Target, a bacterial glutaredoxin family protein: MRMQWKLFVTRGCHLCELAEQVIRQAGLAAGAVETVEIGYDPELARRYGVRIPVLRLEPAGVELDWPFGADDVRRLHG

Starting binder, a nanobody (VHH): QVQLQESGGGLVQPGGSLRLSCAASGFTFSDYYMYWVRQAPEKGLEWVSTIWYNGAKTYYADSVKGRFTVSRDNAKNTLYLQMNSLKPEDAAQYYCAKLFGYYDGGTEIYRGQGTQVTVSS

Structure prediction before any mutation:
Amino acid sequence: MRMQWKLFVTRGCHLCELAEQVIRQAGLAAGAVETVEIGYDPELARRYGVRIPVLRLEPAGVELDWPFGADDVRRLHG
Amino acid sequence: QVQLQESGGGLVQPGGSLRLSCAASGFTFSDYYMYWVRQAPEKGLEWVSTIWYNGAKTYYADSVKGRFTVSRDNAKNTLYLQMNSLKPEDAAQYYCAKLFGYYDGGTEIYRGQGTQVTVSS
Repeated sequence: MRMQWKLFVTRGCHLCELAEQVIRQAGLAAGAVETVEIGYDPELARRYGVRIPVLRLEPAGVELDWPFGADDVRRLHG
Repeated sequence: QVQLQESGGGLVQPGGSLRLSCAASGFTFSDYYMYWVRQAPEKGLEWVSTIWYNGAKTYYADSVKGRFTVSRDNAKNTLYLQMNSLKPEDAAQYYCAKLFGYYDGGTEIYRGQGTQVTVSS
């Protein structure tokens, strides 16, 4: 079993930049989180477009909607 | 140090039910999300269920949705898994688990010794 972090974003999203800072503060390395651009995928845009930035842990299914802090991320991974 | 101890496994007929328990110690249980994972013989670990630190939300693998219910009692530091309508493919060693951050930012799993669930007629 392998846990995979995904951060759903769009280009030019100011809040997405803040979310990346929070993720680093929580101790997740940049390479441990896959950044997923939603603007080119109609299904992702429908699911996440008004919610971005969203941090998801797979396969566990947990999603954190903005706003979230470093403590919220730490509760997920310890 | 973190300790997780699973119990409640056993032998059950298809369609039957079991309730697993996990006693937690060595960390502030109510601060962390908790997880159930399982491992069938000669297979990797499979995620089963997740519950929020405060119990407010639960998540399930598609293979168990509608049949399994995760819950927690933070006053007793205990995690539960109610398994209904058990199928032969549910037979596995079941572990409660906590995630923790790795030094390089990766995410790792800490699990107990597990409890065996066997489903047969």

The site takes in the target's N-terminus (Met1 to Trp5), parts of Ala26 to Ala32, the strands and turn from Leu57 to Leu64, and the C-terminal helix with Arg75, Leu76 and His77, followed by Gly78. Numbering runs sequentially along each chain and follows no antibody scheme. Every structure and outcome here is computed, and none is measured. Each mutant is made from, and compared with, the incumbent: the best design so far.

## Mutant 1: Y35F and G106T

What happens when Tyr35 in CDR1 loses its hydroxyl and Gly106 in CDR3 becomes threonine?

Result: Predicted binding is improved, and this becomes the incumbent. Phe35 still rests against target Ala60 but gives up the hydrogen bond to the target's Leu76 backbone. Thr106 makes no lasting contact, and binder Phe100 loses its backbone bond to target His77. The contacts do not explain the gain, and neither replacement can be credited alone.

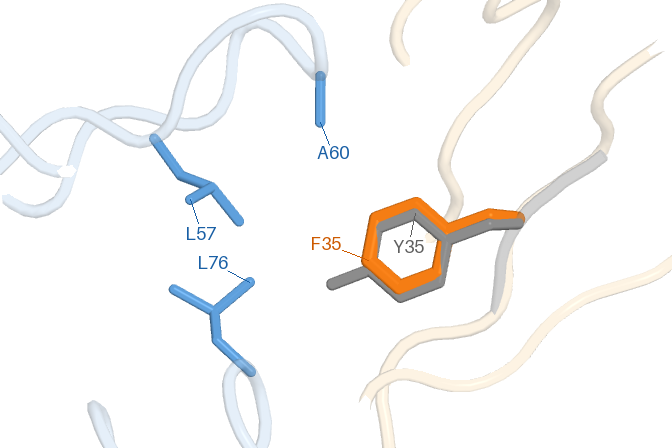
Y35F, with the old side chain gray, the new one orange, and target Leu57, Ala60 and Leu76 blue. Throughout, dashed lines are the polar contacts of just the one model drawn; the text counts only contacts that most of the models share.

## Mutant 2: Y32L

Can leucine stand in for Tyr32 in CDR1?

Result: Predicted binding is essentially unchanged, so the incumbent stays. Tyrosine lies against target Arg75 and Gly78, while leucine keeps only Arg75. The aromatic ring itself seems dispensable.

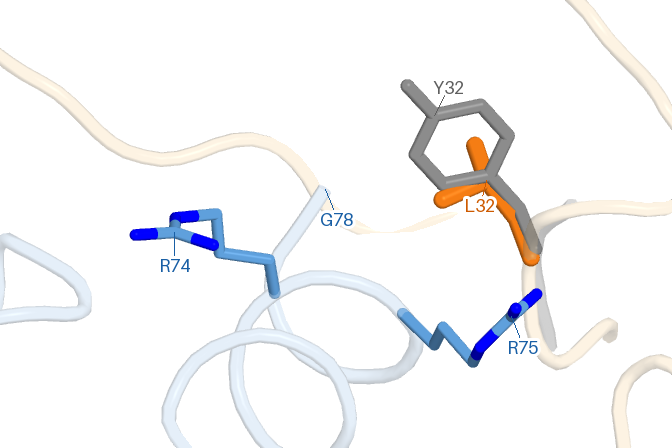
Y32L beside target Arg74, Arg75 and Gly78.

## Mutant 3: Y33A

What follows from trimming Tyr33 in CDR1 to alanine?

Result: The mutant comes out ahead in the prediction and is carried forward. Alanine gives up the ring's packing against target Val62, Arg75 and Leu76 but keeps the backbone hydrogen bond to Arg75. Binder Trp52 now reaches target Leu64 and Arg75, and binder Trp47 meets target Gly61. A small residue probably lets its neighbours settle closer.

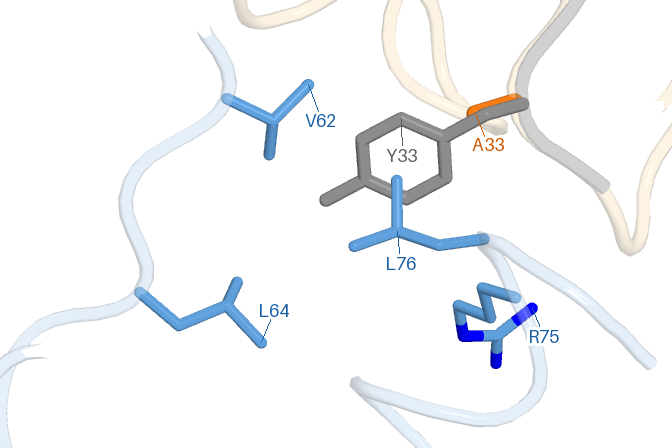
Y33A with target Val62, Leu64, Arg75 and Leu76.

## Mutant 4: D31A and Y53F

Does it matter if Asp31 in CDR1 becomes alanine and Tyr53 in CDR2 becomes phenylalanine?

Result: Predicted affinity is about level, and neither replacement is kept. The backbone hydrogen bond from position 31 to target Arg75 survives, as does the ring's contact with that arginine. Neither the acid nor the hydroxyl appears essential.

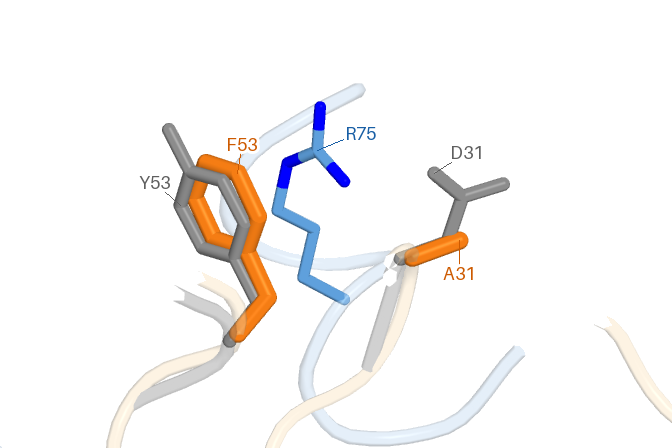
D31A and Y53F around target Arg75.

## Mutant 5: A56S

What does serine do in place of Ala56 in CDR2?

Result: The prediction is roughly a tie, leaving the incumbent in place. Neither residue holds a steady contact with the target.

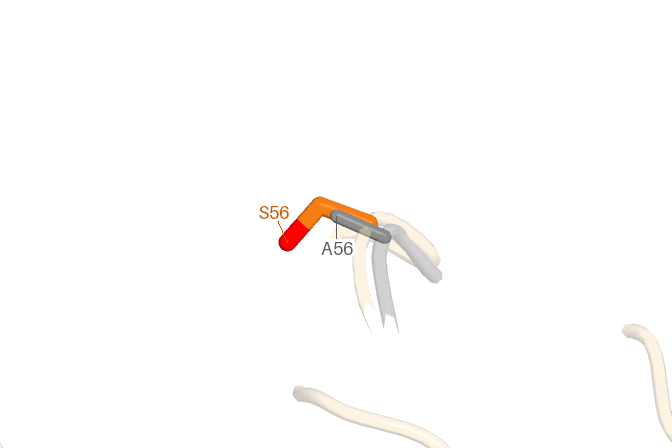
A56S, with no target residue near enough to draw.

## Mutant 6: W52N and T58A

How does CDR2 fare with asparagine for Trp52 and alanine for Thr58?

Result: Predicted affinity is much lower, and the pair is dropped. Tryptophan covers target Leu64, Arg75 and Leu76, whereas asparagine engages nothing consistently. Position 58 has no steady contact in either form, so losing the broad ring is the likelier cause, though it is not tested alone.

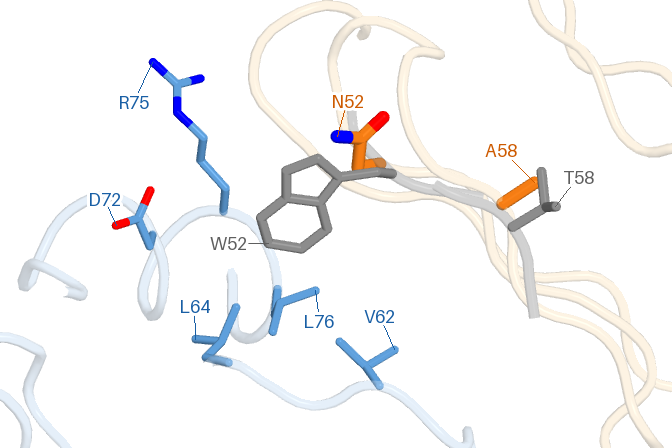
W52N and T58A with target Val62, Leu64, Asp72, Arg75 and Leu76.

## Mutant 7: Y53I

What if binder Tyr53 becomes isoleucine?

Result: This mutant comes out behind in the prediction. Isoleucine still touches target Arg75, but binder Trp52 loses target Leu64. Since phenylalanine is tolerated in mutant 4, a flat ring here may help position the tryptophan.

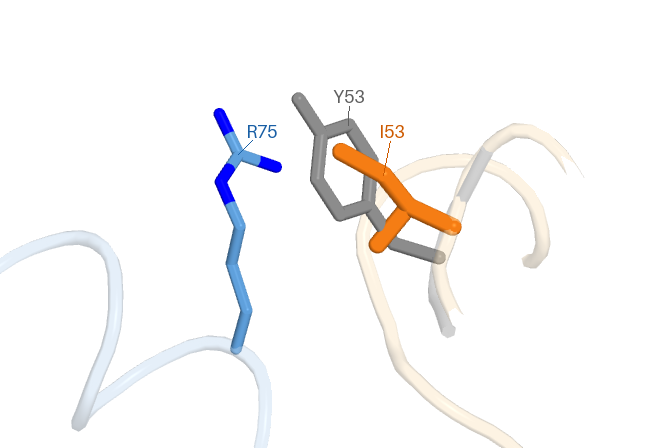
Y53I next to target Arg75.

## Mutant 8: Y32D

How does aspartate serve in place of binder Tyr32, near the target's arginines?

Result: Predicted binding is sharply reduced. Aspartate only grazes target Arg75 and Gly78, and hydrogen bonds vanish from binder Thr50 to target Ala60 and from binder Thr107 to target His77. Given that leucine is tolerated, nonpolar bulk seems to matter more than opposite charge.

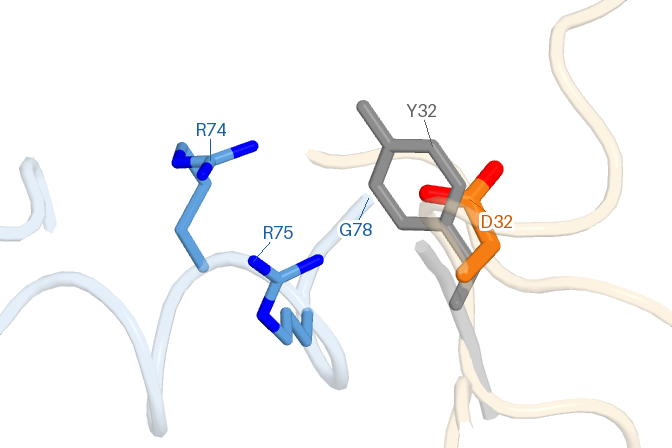
Y32D near target Arg74, Arg75 and Gly78.

## Mutant 9: A33E

What does glutamate do in place of binder Ala33?

Result: It falls far behind in the prediction. Alanine bonds through its backbone to target Arg75, but the mutant cannot be placed reliably, so its contacts are unknown. A long, charged side chain plausibly fits poorly in this tight spot.

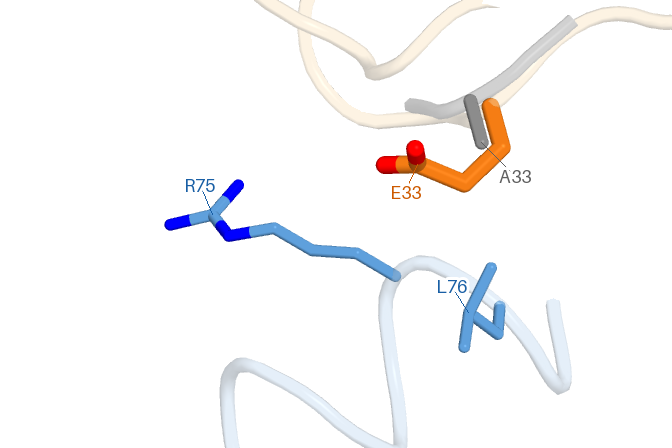
A33E with target Arg75 and Leu76.

## Mutant 10: G101L

What happens when Gly101 in CDR3 becomes leucine?

Result: Predicted affinity is higher, making this the incumbent. Leucine keeps the backbone hydrogen bond to target His77 and adds packing against His77 and target Gly27. Binder Gly105 gains a backbone bond to target Ala29. Covering this extra surface apparently outweighs the contacts lost by binder Trp47 and Thr107.

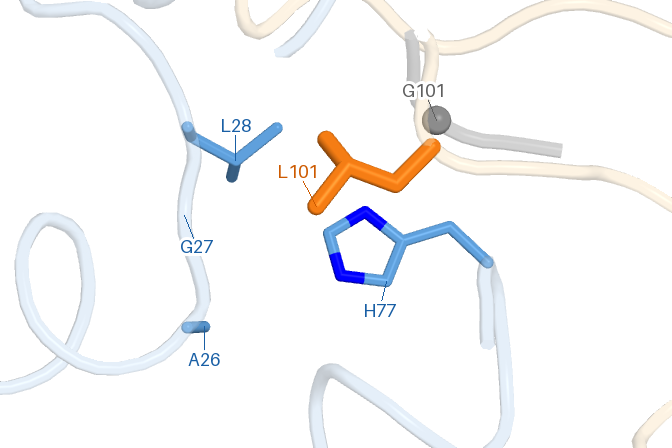
G101L among target Ala26, Gly27, Leu28 and His77.

## Mutant 11: L99Y

How does tyrosine compare with Leu99 in CDR3?

Result: Predicted binding is greatly reduced. Tyrosine adds target Met1 to the existing Met3 contact, but binder Leu101 loses its packing on target Gly27 and its backbone bond to His77. Binder Lys98 also lets go of target Gly78. The larger ring may displace the loop.

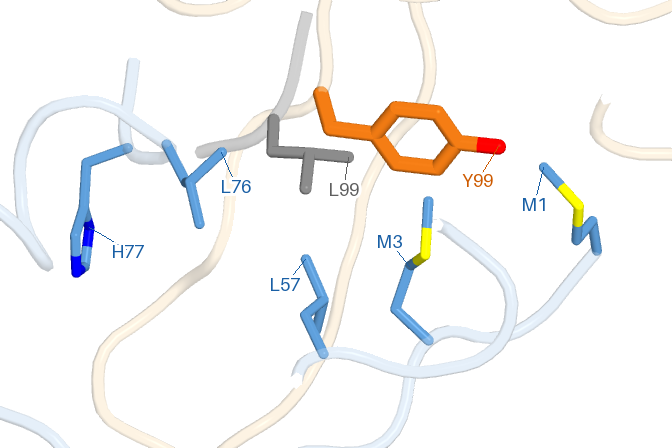
L99Y with target Met1, Met3, Leu57, Leu76 and His77.

## Mutant 12: A33V

What if binder Ala33 grows to valine?

Result: Predicted affinity is lower, so alanine stays. Valine keeps the backbone bond and adds packing against target Arg75 and Leu76. Binder Trp52, however, trades target Arg75 for Val62, and binder Lys98 loses its bond to target Gly78. As with tyrosine, bulk here seems to compete with Trp52.

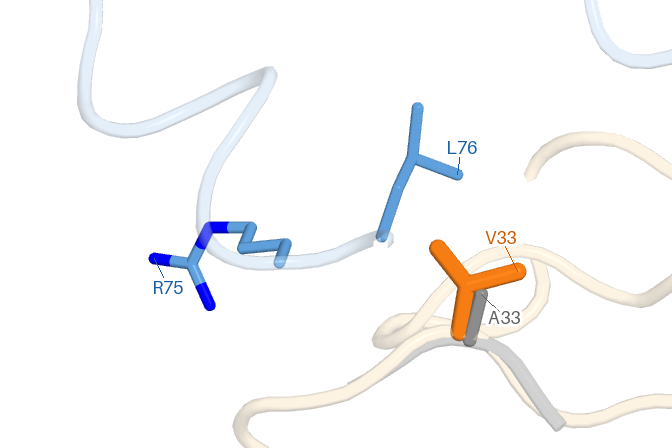
A33V beside target Arg75 and Leu76.

## Mutant 13: L99I and T106G

What comes of changing binder Leu99 to isoleucine while returning Thr106 to glycine?

Result: The pair comes out far behind in the prediction. Isoleucine touches target Leu76 and His77 as well as Met3, while glycine loses threonine's faint contact with target Arg2 and Ala32. Binder Asp31 loses its salt bridge to target Arg75, and binder Gly105 its bond to target Ala29. Altered branching or a looser loop could be responsible.

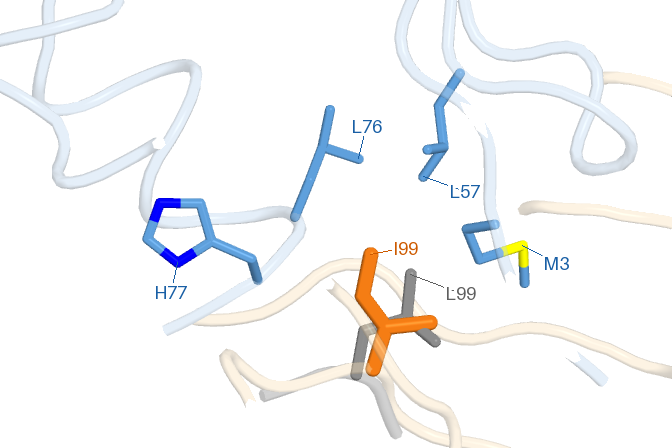
L99I with target Met3, Leu57, Leu76 and His77.

## Mutant 14: Y32N

How does asparagine fare in place of binder Tyr32?

Result: Predicted binding is reduced. The incumbent's tyrosine lies along target Arg74, Arg75 and Gly78, whereas asparagine merely brushes the last two. Binder Asp31 and Lys98 also lose hydrogen bonds to this end of the target. Like aspartate, asparagine seems too polar to supply the packing that tyrosine or leucine offers.

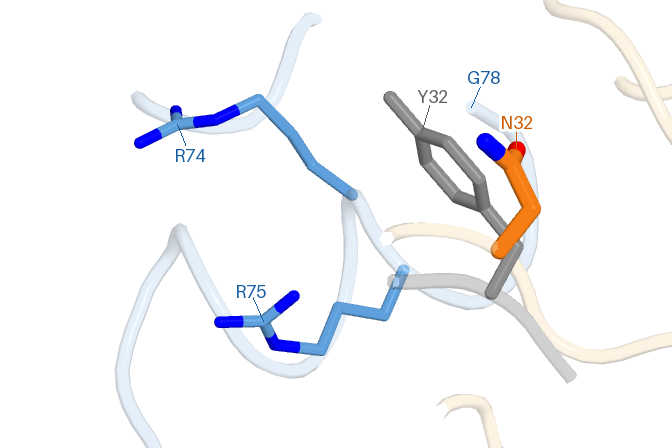
Y32N near target Arg74, Arg75 and Gly78.

## Mutant 15: F35W and T107A

What happens with tryptophan for binder Phe35 and alanine for Thr107 in CDR3?

Result: Predicted affinity is far lower. Tryptophan reaches beyond target Ala60 to Met3, Leu57 and Val62. Alanine stays against target Met3 and gains a backbone bond there, but loses the hydrogen bond to target Trp5. Binder Trp47, Tyr59 and Lys98 each lose a contact, while new ones form nearby. Crowding by the ring or the missing hydroxyl may be the cause.

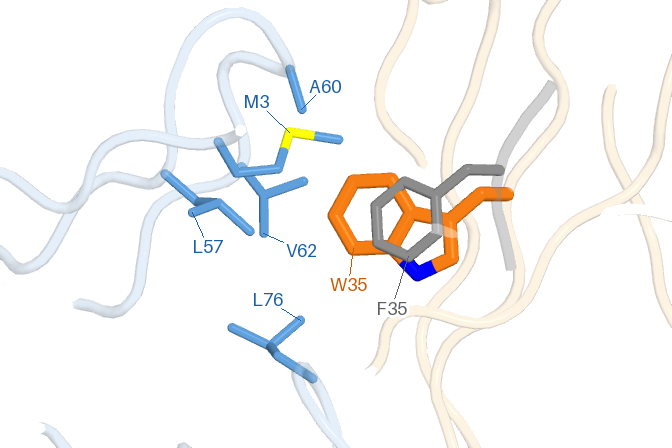
F35W among target Met3, Leu57, Ala60, Val62 and Leu76.

## Mutant 16: F35D and L99A

What if binder Phe35 becomes aspartate and Leu99 becomes alanine?

Result: Predicted binding is heavily reduced, and the incumbent stands. No dependable arrangement of the complex emerges. The old side chains meet target Ala60 and Met3 respectively, so adding charge and removing bulk at this nonpolar patch may both contribute.

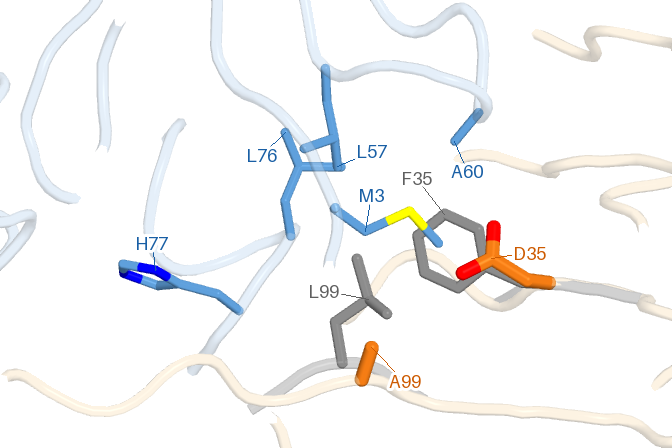
L99A and F35D, laid onto the incumbent's pose, with target Met3, Leu57, Ala60, Leu76 and His77.

## What this target wants

The best design is mutant 10, which carries Y33A, Y35F, G101L and G106T. It comes out far ahead of the start in the prediction, with moderate confidence in its modelled interface.

Final sequence: QVQLQESGGGLVQPGGSLRLSCAASGFTFSDYAMFWVRQAPEKGLEWVSTIWYNGAKTYYADSVKGRFTVSRDNAKNTLYLQMNSLKPEDAAQYYCAKLFLYYDGTTEIYRGQGTQVTVSS

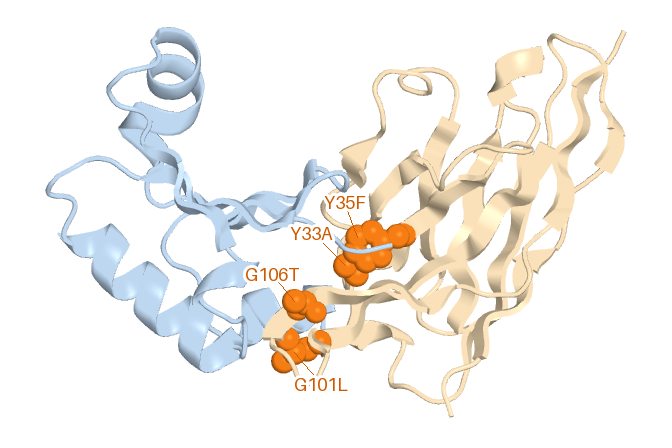
The final complex, with the target pale blue, the binder pale orange and the changed side chains as orange spheres.

Around target Arg75, the predictions favor broad packing from the binder: tryptophan at 52, an aromatic ring at 53, and tyrosine or leucine at 32. Position 33 does best as alanine, which bonds through its backbone and seems to leave room for Trp52.

At the target's Pro59 to Val62 turn, the favored design uses Phe35, supported by Trp47, Thr50 and Tyr59. In CDR3, it sets Leu99 against target Met3 and Leu101 against target Gly27 and His77, while Lys98, Gly105 and Thr107 supply hydrogen bonds. The evidence for positions 35, 52, 106 and 107 comes only from paired replacements.

The predictions disfavor short polar residues at 32, the larger residues tried at 33, isoleucine at 53 and tyrosine at 99. They may also disfavor charge or extra bulk at 35. Added contact appears worthwhile mainly when the neighbouring packing and backbone hydrogen bonds survive it.